Designing a nanobody against YtxJ

The target is the bacillithiol system redox-active protein YtxJ from Flavobacteriia, or possibly one domain of it: MNWTVLEGTADLHALEAASGDRGFLVLKHSTRCPVSSQAALSLQRWEAPADTPPLFLVYVVEDRSLSLAMADRWEVRHESPQLLWWLNGKIQHHTSHFEVRGTTISAWMDQTIAPNLG

The starting binder is a nanobody, numbered sequentially along its chain: QVKLEESGGGLVQAGGSLRLSCAASGRTFSISLIGWFRQTPGKERELVAAINLYRGKPHYADSVKGRFTISRDNAKSTVYLQMNSLKPEDTAVYYCAALDPDEDEMYWGPGTQVTVSS

The two are predicted to dock like this:
């Protein structure tokens, strides 16, 4: 799947306000960590369904202040690699390290799509 | 900063066992993930086993599941890799590695050679 790299000055309020019905995914990626590099490669190669939320990537070393602001704002302990799904005003799901892969996103979508939004 | 030192490598016949140790020293209180990678000449380092120190759940590469066991001694900041039923394909330099998410740093030991003869 493709992703958009967040600039270090990105406004998290604006990101949330611009989100669609599916929210958005965030990948916290470390260029210093082979586990993170393998996770990013796995996601890049994953054939995402058309209704998959948009994925944003943050470089946790290069854009550390943005990365830490996410942990503070969303109240999720910082890790890398870390995958987060913001939906309906909050982080609905997050995982780290070896569970950061496309099949995790599929499982989250199956759990979330099944419920009626009404 | 964190220092990692491996021990326990050596020469062993196929079917034999070795136990690797990784002693961590320095600012170890923030390490979230610690484990073992291995590397053969001309190939990238590959994950062997790792343990998340917050969740306690070990993770293994498919090639070593059922044969290798990662464990830790909480009191000594030491991680062990018990390697049983060794195969010539397990011949590699084994590296201890640790992830500090507070500083987004990945620390590596100098490596220990494991040679499995047929």
């Amino acid at each position: 799947m493709n992703w958009t790299v967040l600039e270090g000055t990105a406004d998290l309020h604006a990101l949330e306000a611009a989100s669609g019905d599916r929210g958005f995914l965030v990948l916290k990626h470390s260029t210093r960590c082979p586990v993170s590099s393998q996770a990013a490669l796995s996601l890049q190669r994953w054939e995402a369904p058309a209704d998959t939320p948009p994925l944003f990537l943050v470089y946790v070393v290069e854009d550390r202040s943005l990365s830490l602001a996410m942990a503070d704002r969303w109240e999720v302990r910082h890790e890398s690699p870390q995958l987060l799904w913001w939906l309906n005003g909050k982080i609905q799901h997050h995982t780290s390290h070896f569970e950061v892969r496309g099949t995790t996103i599929s499982a989250w979508m199956d759990q979330t799509i099944a419920p009626n939004l009404g | 900063q964190v220092k990692l030192e491996e021990s326990g490598g050596g020469l062993v016949q196929a079917g034999g066992s070795l136990r690797l140790s990784c002693a961590a020293s320095g600012r170890t209180f923030s390490i979230s993930l610690i484990g073992w990678f291995r590397q053969t000449p001309g190939k990238e380092r590959e994950l062997v086993a790792a343990i998340n120190l917050y969740r306690g759940k070990p993770h293994y590469a498919d090639s070593v599941k059922g044969r290798f066991t990662i464990s830790r001694d909480n009191a000594k900041s030491t991680v062990y890799l018990q390697m049983n039923s060794l195969k010539p394909e397990d011949t590699a330099v084994y590296y201890c590695a640790a992830l500090d998410p507070d500083e987004d740093e990945m620390y590596w030991g100098p490596g220990t050679q494991v040679t499995v003869s047929s």

All structures and binding effects here are computed, not measured, and may be mistaken.

1. What is the net effect on binding when the starting design takes the CDR3 mutations L99V and E105Y? Prediction: A net loss. Binder L99 rests against target C33, which the shorter valine only grazes. Y105 lies along target R32 but gives up the salt bridge that glutamate made. Binder F37 and W108 also lose contact with target P34. Either mutation could be responsible, and the starting design remains the current lead.

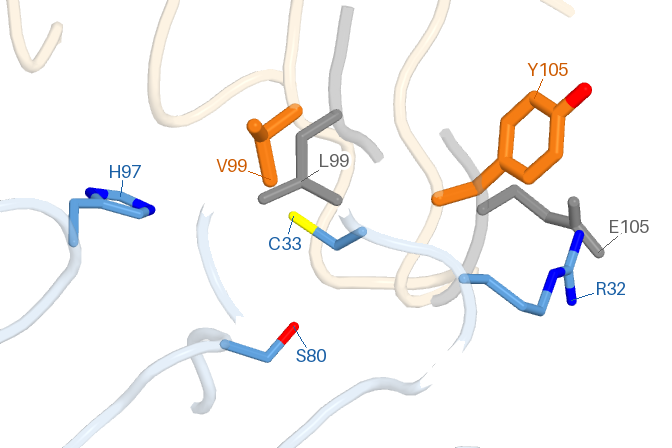
L99V and E105Y beside target R32, C33, S80 and H97, with old side chains in gray, new ones in orange and target residues in blue. Here and below, any dashes link polar atoms that lie close in one sampled model; only those that persist from model to model count as bonds in the text.

2. Is the nanobody a worse binder than the current lead after Y54T in CDR2 and L99Y in CDR3? Prediction: No, it binds better. Binder position 54 is marginal to the interface both before and after. Y99 keeps the contact with target C33 and extends to S80, suggesting that a large ring fills this space more fully. Binder L33 now meets target V35, and binder S32 and P101 engage target E79. Both mutations are carried forward.

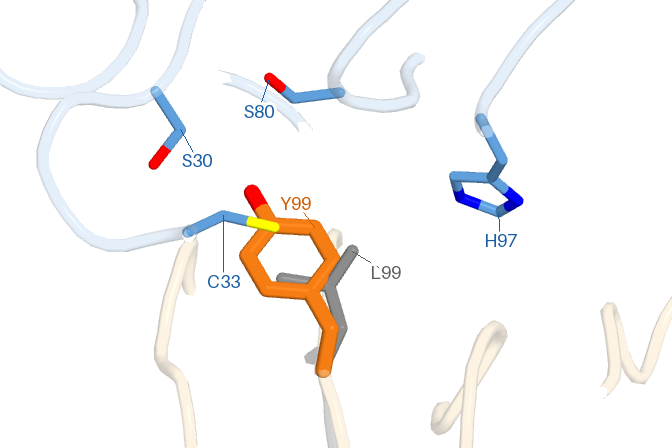
L99Y among target S30, C33, S80 and H97.

3. Describe the change in affinity resulting from Y99S and D104F, both in CDR3. Prediction: Affinity falls sharply. Serine at binder position 99 has no lasting contact, where tyrosine reached target C33 and S80. F104 spreads across target V60, R64, S67, L68 and H78, but cannot make aspartate's salt bridge to R64 or its hydrogen bond to H78. The added nonpolar contact apparently fails to cover the combined losses, and the current lead stays.

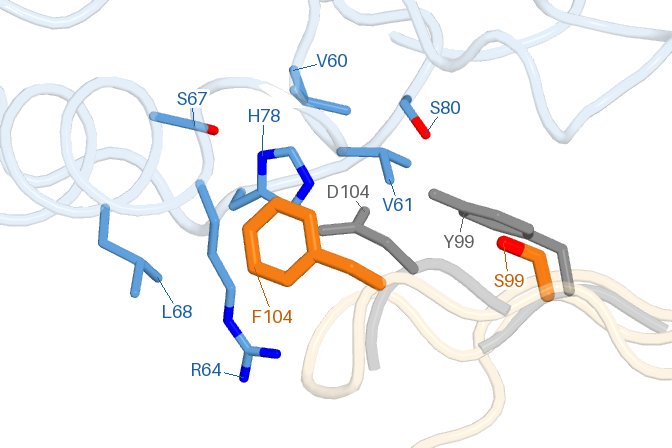
D104F and Y99S with target V60, R64, S67, L68, H78 and S80.

4. Which direction does affinity for the target move with Y99R and D102L in CDR3? Prediction: Far downward. The variant cannot be placed reliably on the target, so its contacts are unknown. In the current lead, binder Y99 sits against target C33 and S80, and binder D102 has a backbone hydrogen bond with target R64. Arginine may suit the tyrosine's site poorly, or leucine may disturb the loop. Neither is kept.

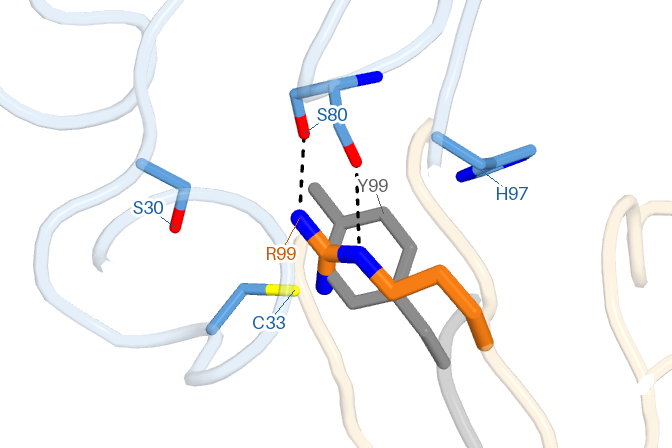
Y99R near target S30, C33, S80 and H97.

5. What is the net effect on binding of S32G in CDR1 together with M106I in CDR3? Prediction: A large net loss, again without a dependable pose. Glycine removes the hydroxyl of binder S32, a residue that hydrogen-bonds to target E79. Isoleucine puts a stiffer, branched side chain where binder M106 lies against target P34. Either could unsettle the fit, and both are dropped.

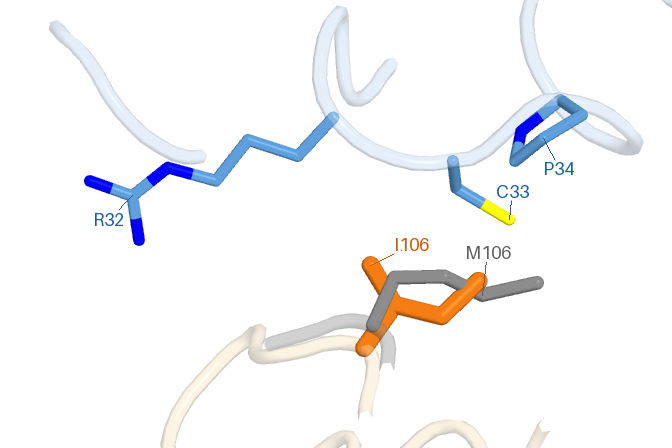
M106I beside target R32, C33 and P34.

6. Does the nanobody bind worse than the current lead after L33F in CDR1 and D104Y in CDR3? Prediction: Yes, much worse, and its position on the target is uncertain. Binder L33 nestles among target V35, H97 and F98, where a ring may be too bulky. D104Y removes the acid that bonded to target R64 and H78. This echoes step 3, though neither step tests a ring at 104 alone. The current lead is unchanged.

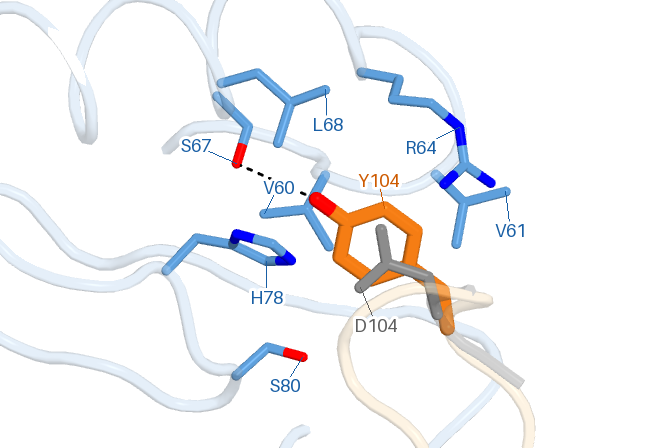
D104Y with target V60, V61, R64, H78 and S80.

7. Describe how affinity changes with S32T in CDR1 and Y99I in CDR3. Prediction: It falls steeply. Binder T32 only brushes target E79, to which serine was hydrogen-bonded. I99 touches target C33 and V35 but no longer reaches S80. Binder D104 gains hydrogen bonds, while binder L33, F37 and P101 each lose a contact. Hydrophobicity alone seems insufficient at 99, although threonine may share the blame. The pair is discarded.

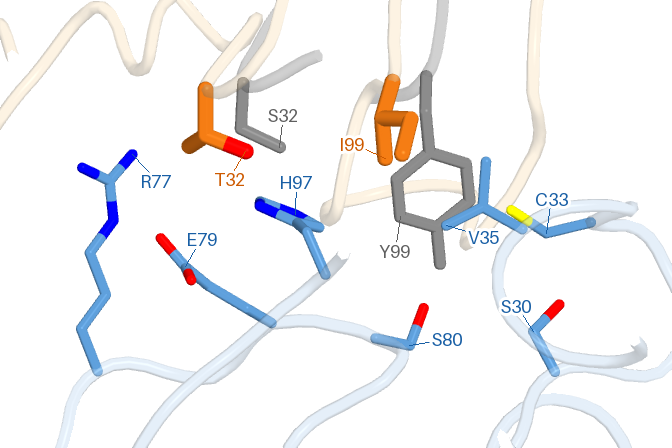
Y99I and S32T with target C33, V35, E79, S80 and H97.

8. Which way does affinity move with T54R in CDR2 and D104E in CDR3? Prediction: Upward. Threonine hardly reached the target, whereas binder R54 forms a salt bridge with target E79, hydrogen-bonds to the H78 backbone and lies against R77 despite their like charges. Binder E104 gives up aspartate's salt bridge to target R64, but hydrogen-bonds to H78 and S80, makes a backbone hydrogen bond with R32, and contacts V60 and V61. Binder Y99 adds a hydrogen bond to target S30 and contact with R32, while binder S32 and P101 loosen from E79. Longer reach plausibly helps at both mutated sites, and this variant becomes the current lead.

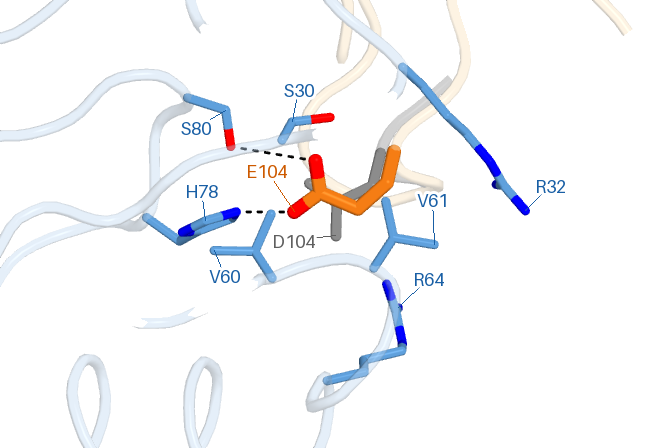
D104E among target S30, R32, V60, V61, R64, H78 and S80.

9. What is the net effect on binding when the current lead takes L33Y in CDR1 and R54D in CDR2? Prediction: A large net loss. Binder Y33 keeps leucine's partners, target V35, H97 and F98. D54, however, loses arginine's bonds and sets a negative charge near target E79, making repulsion a likely cause. The salt bridge from binder K57 to target E99 also disappears, as do binder Y99's links to target S30 and R32. The current lead stands.

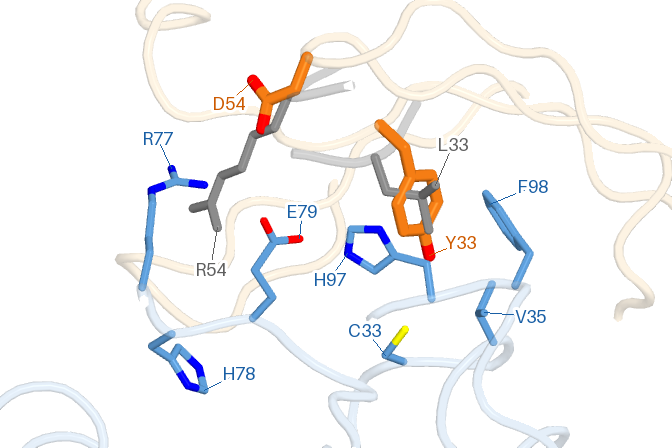
L33Y and R54D with target V35, R77, H78, E79, H97 and F98.

10. Is the nanobody a worse binder after the CDR2 mutations R54P and H59F? Prediction: Yes, it binds worse. Binder F59 lies against target F98 just as histidine did. Proline at 54 has neither arginine's charge nor its reach, and loses hold of target R77, H78 and E79. Binder S32 regains its hydrogen bond to E79, which seems too little to compensate. Neither mutation is retained.

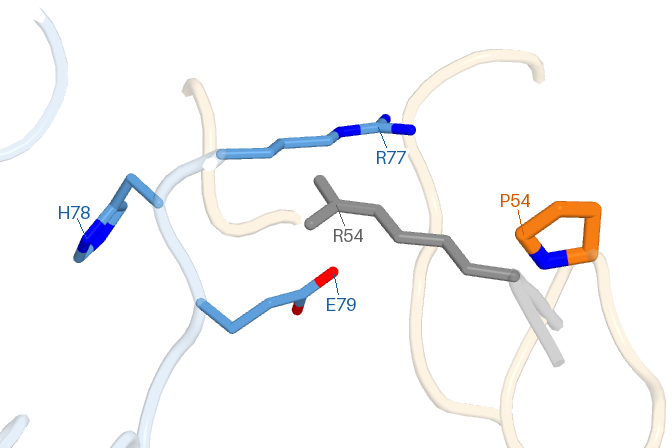
R54P beside target R77, H78 and E79.

11. Describe the change in affinity that follows L33I in CDR1 and Y99L in CDR3. Prediction: Affinity falls a long way, and no trustworthy pose emerges. Leucine at binder position 99 lacks the ring and hydroxyl with which tyrosine engaged target S30, R32, C33 and S80. Yet the starting design had leucine there, so the altered branching at binder position 33, next to target V35, H97 and F98, may matter too. The current lead stays.

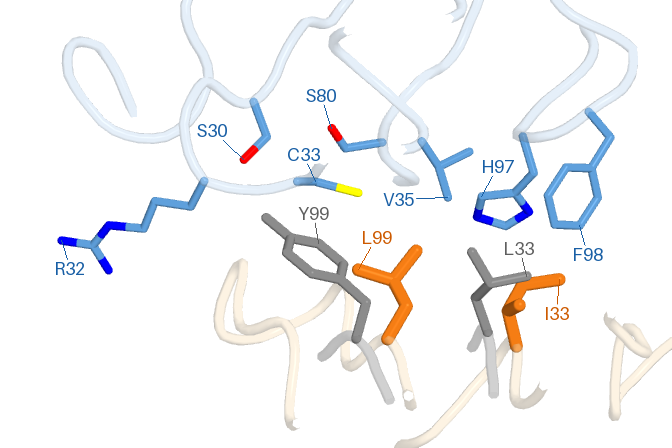
Y99L and L33I with target S30, R32, C33, V35, S80, H97 and F98.

12. Which direction does affinity move with R55K in CDR2 and Y99F in CDR3? Prediction: Downward. In the current lead, binder R55 only skims target H94 and T95, and lysine makes no stable contact. F99 preserves the ring against target C33 and S80 but loses the hydrogen bond to S30 and the contact with R32. This suggests that the tyrosine hydroxyl is useful, although R55K could contribute. Both are set aside.

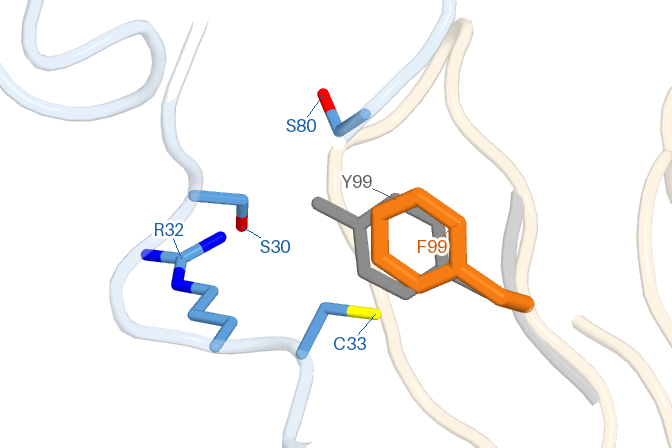
Y99F among target S30, R32, C33 and S80.

13. What is the net effect on binding of P101V and E105L in CDR3? Prediction: Essentially no net effect. Binder V101 settles against target H78 and E79, which proline scarcely touched. L105 trades the salt bridge to target R32 for nonpolar contact with the same residue. Either both changes are tolerated or a gain offsets a loss. The current lead keeps P101 and E105.

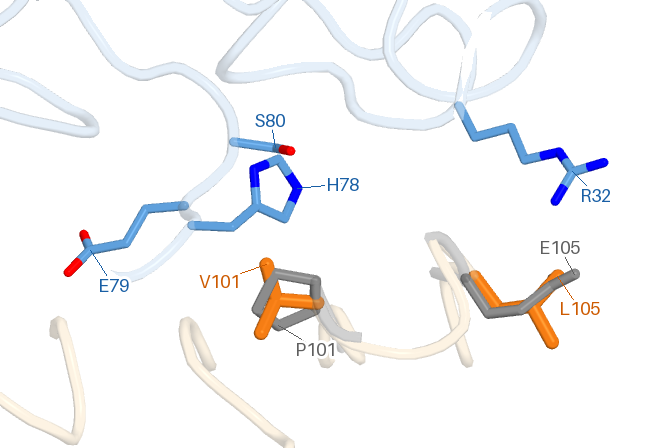
P101V and E105L with target R32, H78, E79 and S80.

14. Does the nanobody bind worse after R54K in CDR2 and Y99N in CDR3? Prediction: Yes, far worse. Binder K54 remains near the positive target R77 but makes none of arginine's bonds to H78 and E79. Charge alone thus seems inadequate, perhaps because arginine's broad tip can donate hydrogen bonds to several partners. The small N99 loses target S30 and R32 and only grazes C33 and S80. Neither mutation is carried forward.

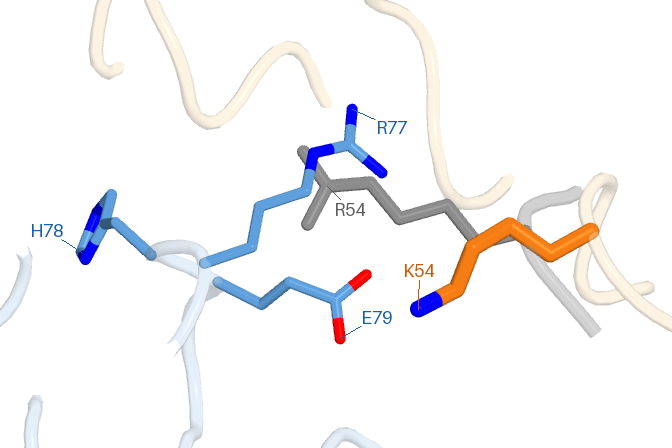
R54K beside target R77, H78 and E79.

15. Describe the change in affinity resulting from S32Y in CDR1 and P101L in CDR3. Prediction: Affinity drops sharply. Binder position 32 stays peripheral, shifting from light contact with target E79 and H97 to light contact with R77. L101 gains contact with target H78 and E79, but binder R54 loses its bonds to both, even as binder R55 picks up a salt bridge to E79. The larger side chains may crowd R54 out. The current lead is retained.

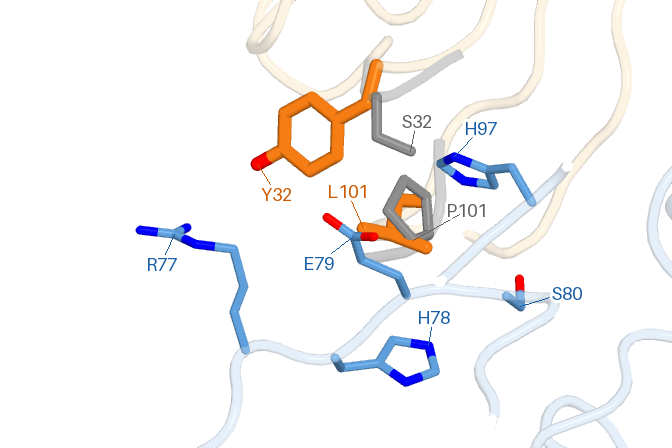
P101L and S32Y with target R77, H78, E79, S80 and H97.

16. Which way does affinity move with L33R in CDR1 and R54I in CDR2? Prediction: Steeply downward, with no reliable pose to inspect. Arginine at binder position 33 would bring a charge into the largely nonpolar patch of target V35, H97 and F98. Isoleucine at 54 cannot reproduce the polar bonds to target H78 and E79. Both are plausible liabilities, and both are dropped.

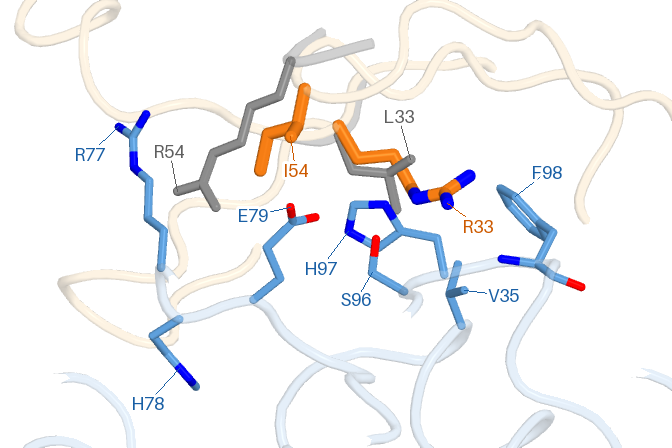
L33R and R54I, laid onto the earlier design's pose, with target V35, R77, H78, E79, H97 and F98.

17. What is the net effect on binding of N52S and P58I in CDR2? Prediction: A net gain. Binder S52 keeps asparagine's hydrogen bond to target H97 and now also sits snugly against that residue, perhaps because it is smaller. Position 58 has no lasting target contact as either proline or isoleucine, so the contacts cannot explain any part it plays. Both mutations are kept.

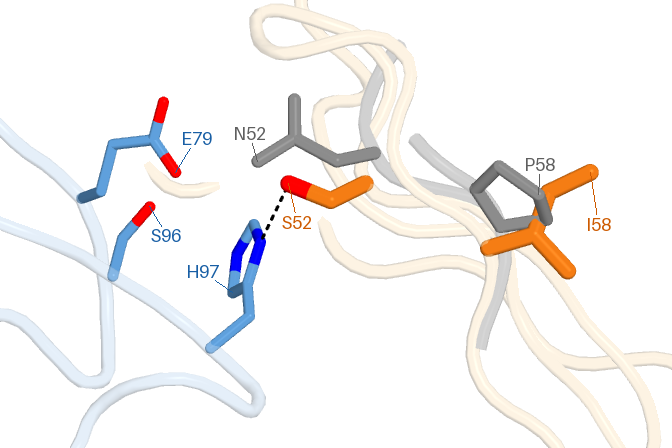
N52S and P58I with target E79, S96 and H97.

The best design overall comes from step 17. It carries N52S, Y54R, P58I, L99Y and D104E, has a confidently modelled interface, and is predicted to bind far better than the start: QVKLEESGGGLVQAGGSLRLSCAASGRTFSISLIGWFRQTPGKERELVAAISLRRGKIHYADSVKGRFTISRDNAKSTVYLQMNSLKPEDTAVYYCAAYDPDEEEMYWGPGTQVTVSS

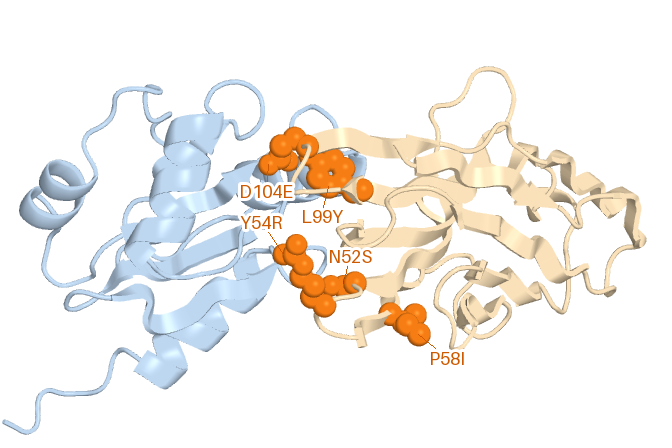
The final complex, with the target in pale blue, the binder in pale orange and side chains that differ from the start as orange spheres.

The predictions favor three long side chains that each engage several target loop residues. At binder position 99, tyrosine offers a ring for target R32, C33 and S80 and a hydroxyl for S30. At 54, arginine bonds to target E79 and the H78 backbone. At 104, glutamate hydrogen-bonds to target H78 and S80 while lying against V60 and V61. Because mutations come in pairs, each preference is an inference.

Around these, the favored design covers target V35, H97 and F98 with binder L33, and adds binder L47, A50 and H59 against F98 and a small, polar S52 against H97. Binder F37, M106 and W108 surround target P34. Binder D102 has a backbone hydrogen bond with target R64, and binder K57 and E105 form salt bridges with target E99 and R32, respectively, though the latter may be replaceable.

The predictions argue against giving up tyrosine at binder position 99, replacing arginine at 54 with an acid or even lysine, putting a ring at 104, or substituting L33. They also suggest avoiding added bulk at binder positions 32 and 101 together, which may displace R54 from target E79.